# Mutations in a minibinder against an AsnC family transcriptional regulator

The target is a bacterial AsnC family transcriptional regulator.

Target sequence: MPPWEFITNHGAVLIMVFQHPKITGREISQQIGITERAVLRIVADLDDAGYIARTKEGRTNTYTVNQDLPLPGPILKDVAVGDLLDVLKIGSPDFATND

Starting minibinder: SSEEKMAKQMANLVIKVVRHAKRKGESYKKLKKKALALFYLFRDPEKMVRETIKQLEKIDSEDAKIAKKVLKEVLEIMEQ

Backbone model:
């Protein structure tokens, strides 16, 4: 389990929906230790900025991450979200207890 | 400590990223940018870079030396 206390809440939510596309807001709330309302705000922020999209299938949301968007700011402008997420996939065993 | 455990995980991760970059022929500039982006996920990026460098200093390998060089340059960017 990643130590979420060291990672920003927006980063943590992005990582979790990338790794678990069908994760619920309640499950994210329980993992990170923030309120479900705060999770919903972060999901809305990421959605509004175009970093994630939600597809509803019955009572289940499936998240996708727009990996083509650049990371914000002038220093990171030539690094795509997908480049960052690929780095995290390389370290998947380091962020997972059962790998 | 919890922070020390995280820094050890990050040291191992950066070493793997270095190895991956070598295999894929990624430029050093791209490797540095990826490392910078990775550490900006943290609430205190500079501190986590410093703690990770400390862990890398304990590892005697070529890839750890490259990882350490990358992170020292990343820290310089953060301190500007």
């Amino acid at each position: 389990m990643p130590p979420w206390e060291f990672i920003t809440n927006h980063g943590a939510v992005l990582i979790m929906v990338f790794q678990h596309p069908k994760i619920t807001g309640r499950e994210i709330s329980q993992q990170i230790g923030i309120t479900e309302r705060a999770v919903l705000r972060i999901v809305a922020d990421l959605d509004d900025a175009g970093y994630i999209a939600r597809t509803k299938e019955g009572r289940t949301n499936t998240y996708t991450v727009n990996q083509d968007l650049p990371l914000p700011g002038p220093i990171l402008k030539d690094v795509a979200v997908g480049d960052l997420l690929d780095v995290l996939k390389i370290g998947s065993p380091d962020f997972a207890t059962n790998d | 400590s919890s922070e020390e455990k995280m820094a050890k995980q990050m040291a191992n991760l950066v070493i793997k990223v270095v190895r991956h970059a070598k295999r894929k022929g990624e430029s050093y500039k791209k490797l540095k940018k990826k490392a910078l982006a990775l550490f900006y996920l943290f609430r205190d990026p500079e501190k986590m870079v410093r703690e990770t460098i400390k862990q890398l200093e304990k590892i005697d390998s070529e890839d750890a030396k490259i990882a350490k060089k990358v992170l020292k340059e990343v820290l310089e960017i953060m301190e500007q």

All structures and outcomes described here are computed predictions, and none is an experimental measurement.

Variant 1. Owing to S2P/K5E, the complex is predicted to strengthen relative to the starting design, the first baseline. Both mutations lie in the binder's first helix. S2 rests against target F6, whereas P2 only grazes target E5 and F6, and position 5 makes no lasting contact with either side chain. Farther along, binder V17 gains contact with target I90. Proline and glutamate both suit the start of a helix, so the benefit may be structural, though neither can be credited alone. This variant becomes the baseline.

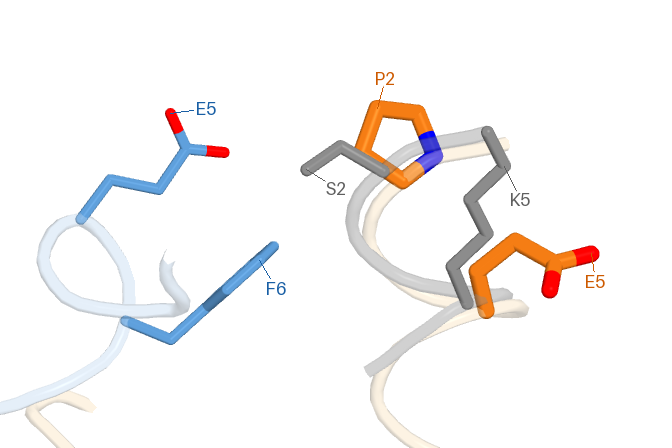
S2P/K5E beside target E5 and F6, with old side chains in gray, new ones in orange and target residues in blue. Each close-up shows one of several predicted models, with close polar atoms joined by dashes; the text goes by what most predictions agree on, which may be fewer bonds.

Variant 2. K16S, compared with the baseline, is predicted to reduce affinity for the target. Lysine and serine alike only brush target I90 from the first helix, so the contacts do not explain the loss. Serine's lower helix propensity is one possible cause. K16 stays.

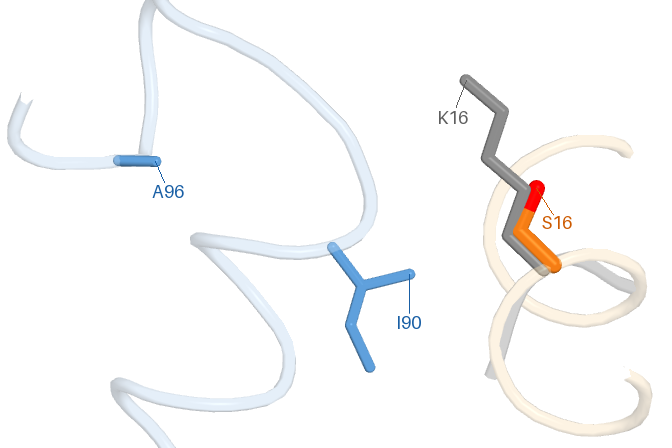
K16S with target I90 and A96.

Variant 3. The K16L/K34W variant is expected to bind less tightly than the baseline. Leucine at 16 remains marginal to target I90. In the second helix, K34 lies against target D83 and V87, while tryptophan keeps only V87, and binder L36 loses target L76. The rigid indole may fit this partly acidic surface poorly, but the two mutations are not separated, and both are dropped.

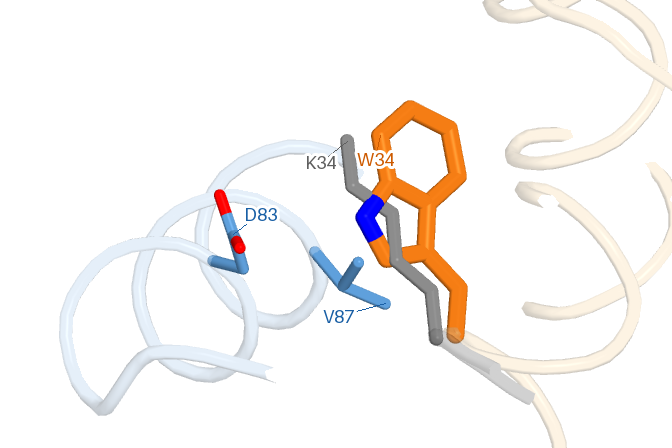
K34W with target D83 and V87.

Variant 4. With I77F, the modelled complex weakens. In the binder's fourth helix, phenylalanine turns a glancing contact with target I75 into a full one, and binder L13 and A37 pick up target V87 and L84. However, binder L36 loses target I75, and binder L41 loses target L88. The ring seems to redistribute packing without improving it, so I77 remains.

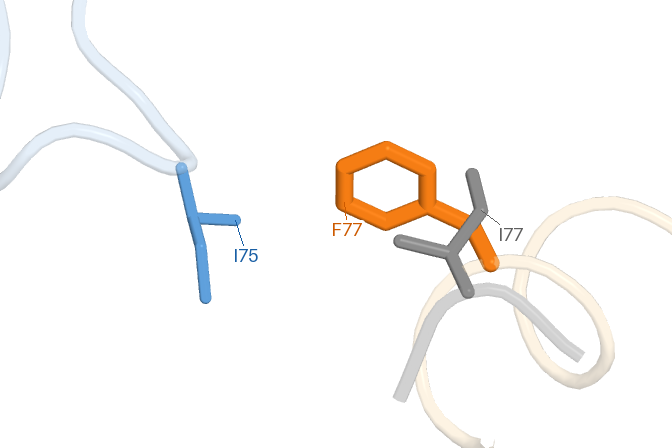
I77F with target I75.

Variant 5. M6T/I77S is predicted to lower affinity relative to the baseline. Binder M6, in the first helix, spans target P3 and F6, but the shorter threonine reaches only P3. Serine at 77, like isoleucine, hardly meets target I75. Elsewhere, binder L13 gains target V87 and binder L41 loses target L88. Both mutations remove nonpolar surface, so either could be responsible. Neither is kept.

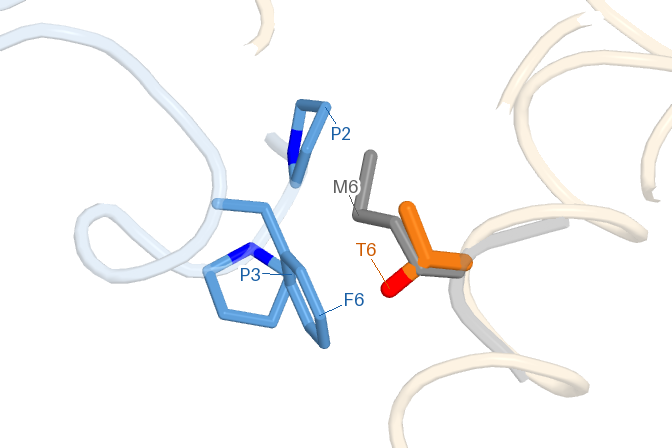
M6T with target P2, P3 and F6.

Variant 6. The V17L variant should, by prediction, bind less tightly than the baseline. From the first helix, valine contacts target I90, and leucine extends to V87 as well. The added contact does not account for a loss, although the longer side chain may crowd the meeting of binder and target helices. V17 is retained.

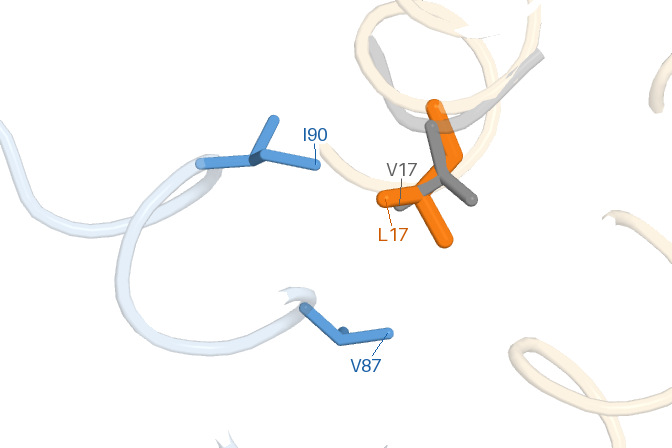
V17L with target V87 and I90.

Variant 7. Owing to E3K/V17L, the complex is expected to weaken. Position 3, early in the first helix, lies against target F6 with either charge. L17 again reaches target V87 and I90, and binder M6 gains target F95. Since V17L is unfavorable alone, the result shows only that the charge reversal does not rescue it. The baseline stands.

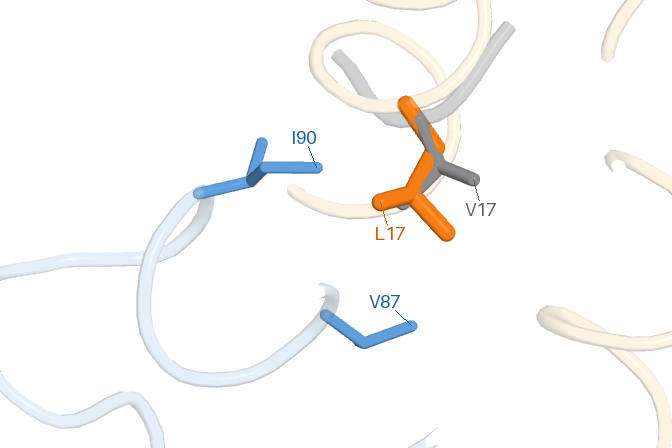
V17L with target V87 and I90.

Variant 8. R43L, set against the baseline, is predicted to reduce affinity. From the loop after the second helix, R43 hydrogen-bonds to target N9 and to the backbone of target E5 and I7. Leucine keeps the main-chain bond to target F6 and the packing against F6, I7 and T8, but it has no side-chain donors. Losing the arginine's bonds probably outweighs a new contact between binder A37 and target L84. R43 stays.

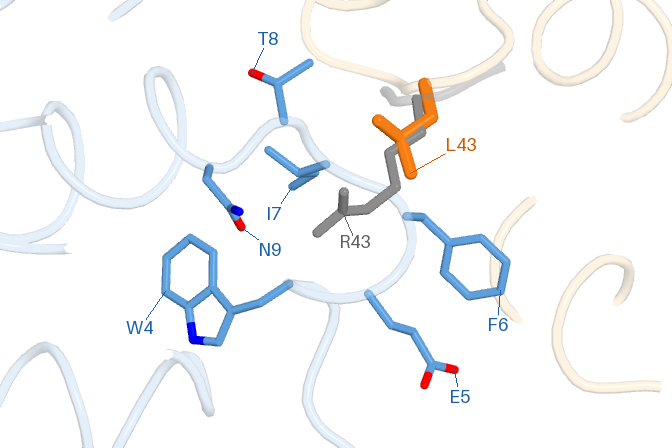
R43L with target residues W4 through N9.

Variant 9. The A37Q variant is expected to bind far less tightly than the baseline. In the second helix, the alanine methyl sits against target V79. With glutamine, no reliable binding arrangement emerges, so its contacts cannot be described. A likely reading is that the two surfaces approach too closely here to admit a long polar side chain. Alanine is kept.

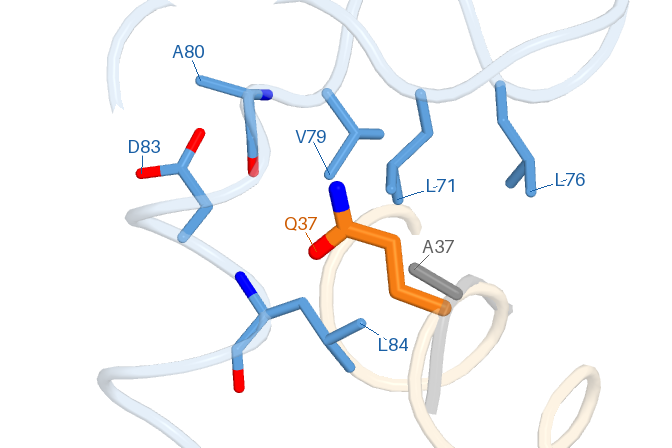
A37Q laid onto the baseline pose, with target L71, L76, V79, A80, D83 and L84.

Variant 10. With H20Q, the predicted complex weakens. Histidine and glutamine both lie against target I90 from the later part of the first helix. With the contact preserved, the cause of the decline is unclear, and H20 remains.

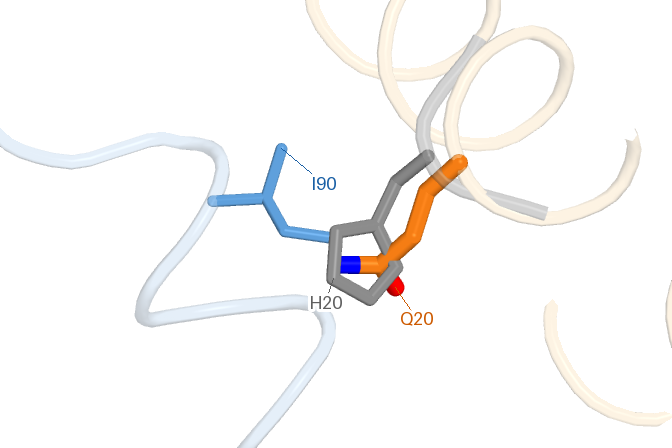
H20Q with target I90.

Variant 11. L41Q is predicted to reduce affinity sharply relative to the baseline. At the end of the second helix, L41 nestles against target L84 and L88 while its main chain hydrogen-bonds to that of target T8. The glutamine variant cannot be placed on the target with any certainty. Burying an amide among nonpolar groups is costly, which suggests that this leucine is a hydrophobic anchor. It is retained.

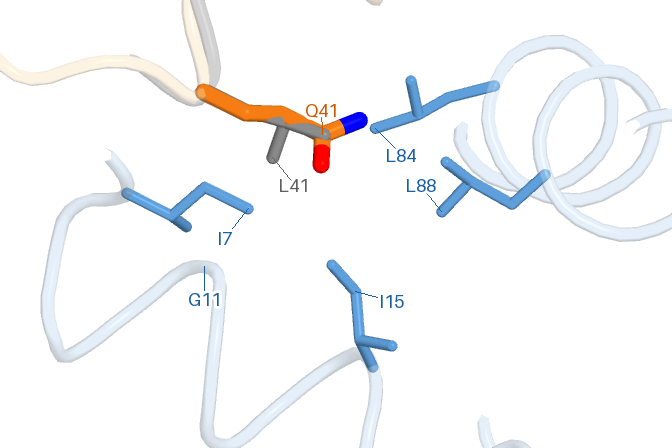
L41Q laid onto the baseline pose, with target I7, G11, I15, L84 and L88.

Variant 12. The K34A variant is expected to bind about as well as the baseline. Alanine gives up the lysine's contact with target D83 and only skims V87, and the salt bridge from binder K30 to target D83 also disappears. These interactions apparently contribute little on balance, or alanine's preference for helices offsets their loss. With no clear gain, K34 stays.

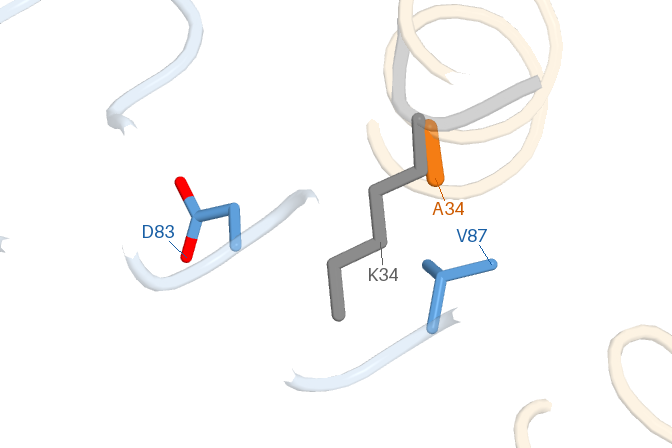
K34A with target D83 and V87.

Variant 13. Owing to L36F, the modelled complex weakens. From the second helix, leucine touches both I75 and L76 in a target loop, whereas phenylalanine keeps only L76. Binder L41 also loses target L88. Binder K34 gains a salt bridge to target D86 and binder L13 reaches target V87, but these do not compensate. The flat ring may suit the loop less well than leucine does, and it is not adopted.

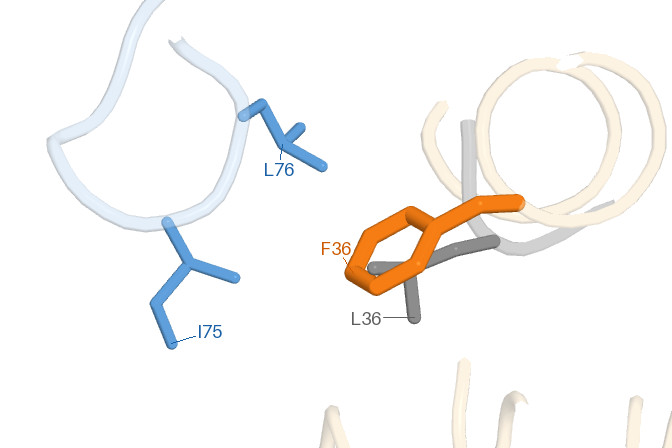
L36F with target I75 and L76.

Variant 14. K30Q, compared with the baseline, is predicted to enhance affinity. Early in the second helix, a salt bridge to target D83 gives way to a neutral hydrogen bond. Binder K33 gains a bond to the backbone of target D78, and binder A37 and L13 meet target D83 and V87, respectively. Meanwhile, binder L36 eases away from target I75 and L76, and binder L41 loses target L88. Glutamine may satisfy the aspartate at a lower desolvation cost while letting the helix settle differently. This variant becomes the baseline.

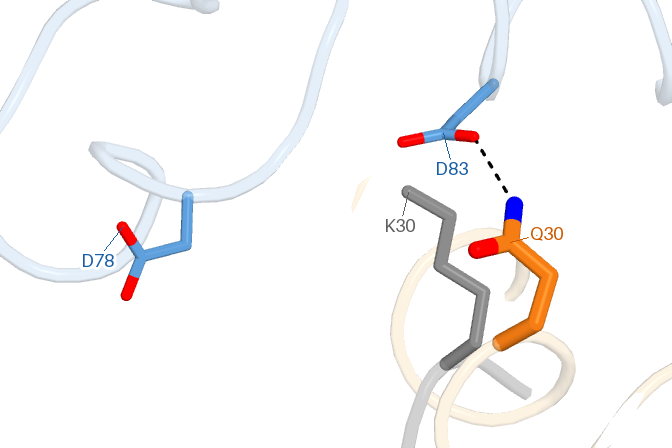
K30Q with target D78 and D83.

Variant 15. The Q30T/I77V variant is expected to bind less tightly than the baseline. Threonine makes no persistent contact with the target, so the hydrogen bond to target D83 is gone, as is the contact of binder A37 with that residue. Valine at 77 remains peripheral to target I75. Insufficient reach at position 30 is a plausible cause, though I77V may contribute. Both are discarded.

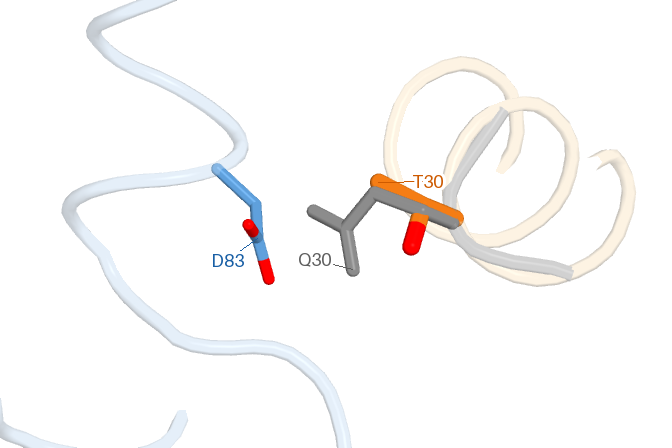
Q30T with target D83.

Variant 16. With H20E, the complex is predicted to hold about as well as before. Glutamate maintains the contact with target I90, while binder A37 loses target D83. The imidazole therefore appears dispensable, but the contacts do not reveal why glutamate is tolerated when glutamine, on the earlier baseline, is not. H20 is kept.

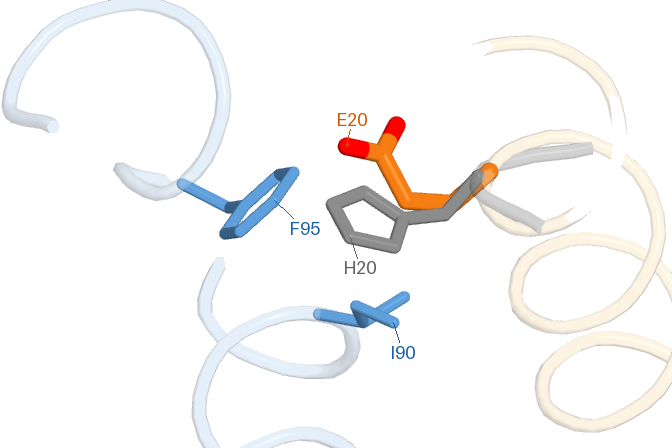
H20E with target I90 and F95.

Variant 17. L36K is predicted to lower affinity relative to the baseline. Leucine now only grazes target I75 and L76. Lysine lies along both, hydrogen-bonds to the I75 backbone and forms a salt bridge with target D78. Binder A37 shifts from target D83 to V79, binder K33 loses its bond to the target D78 backbone, and binder L13 loses target V87. The new interactions seem to come at the expense of the arrangement gained with K30Q, so L36 stays.

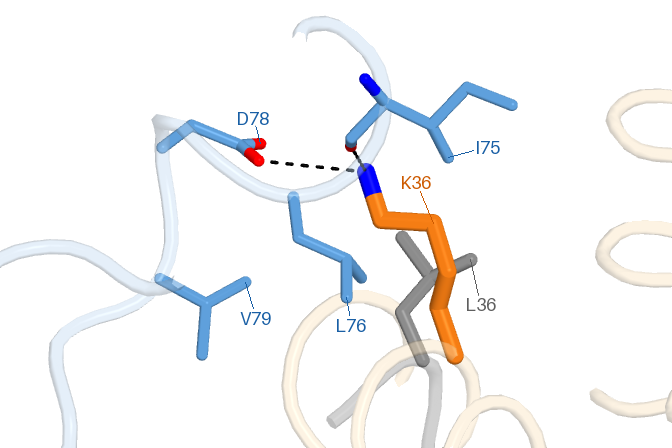
L36K with target I75, L76, D78 and V79.

Variant 18. The M6F variant is expected to bind more tightly than the baseline. In the baseline, binder M6 rests only against target P3, whereas phenylalanine covers both P3 and F6 of the target. Aromatic rings pair well with proline and with each other, and a rigid ring gives up less freedom on binding than methionine, which may explain the gain. The mutation is carried forward.

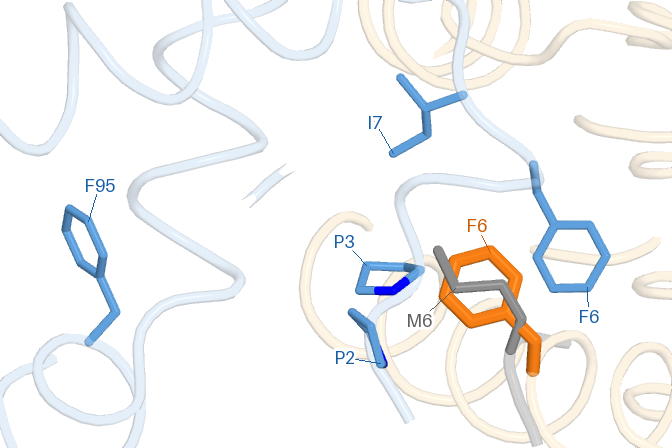
M6F with target P2, P3, F6, I7 and F95.

The best design overall carries S2P/K5E/M6F/K30Q. It is predicted to bind far better than the starting design, through a confidently modelled interface.

Final sequence: SPEEEFAKQMANLVIKVVRHAKRKGESYKQLKKKALALFYLFRDPEKMVRETIKQLEKIDSEDAKIAKKVLKEVLEIMEQ

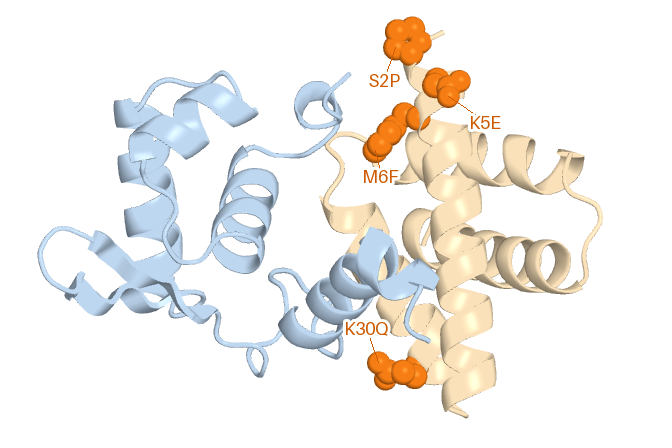
The whole final complex, with the target in pale blue, the binder in pale orange and side chains that differ from the start as orange spheres.

The predictions favor a binder that joins a close hydrophobic fit to a few well-placed hydrogen bonds. The most sensitive positions tested are in the binder's second helix: a small alanine at 37, against target D83 and L84, and a nonpolar leucine at 41, against target G11, I15 and L84. Glutamine is strongly disfavored at both. Near the target's N-terminus, the predictions favor phenylalanine at binder position 6 to cover target P3 and F6, and arginine at 43 to bond with target N9 and the nearby backbone. Target D83 is better served by glutamine than lysine at binder position 30, while target V87 and I90 are met by binder L13 and a compact V17.

Binder P2 and E5 are favored as a pair, K16 is best left in place, and positions 34 and 20 tolerate alanine and glutamate, respectively. The predictions discourage adding bulk simply to gain contacts: leucine at 17, lysine at 36 and phenylalanine at 77 each touch more of the target, yet each lowers the computed affinity.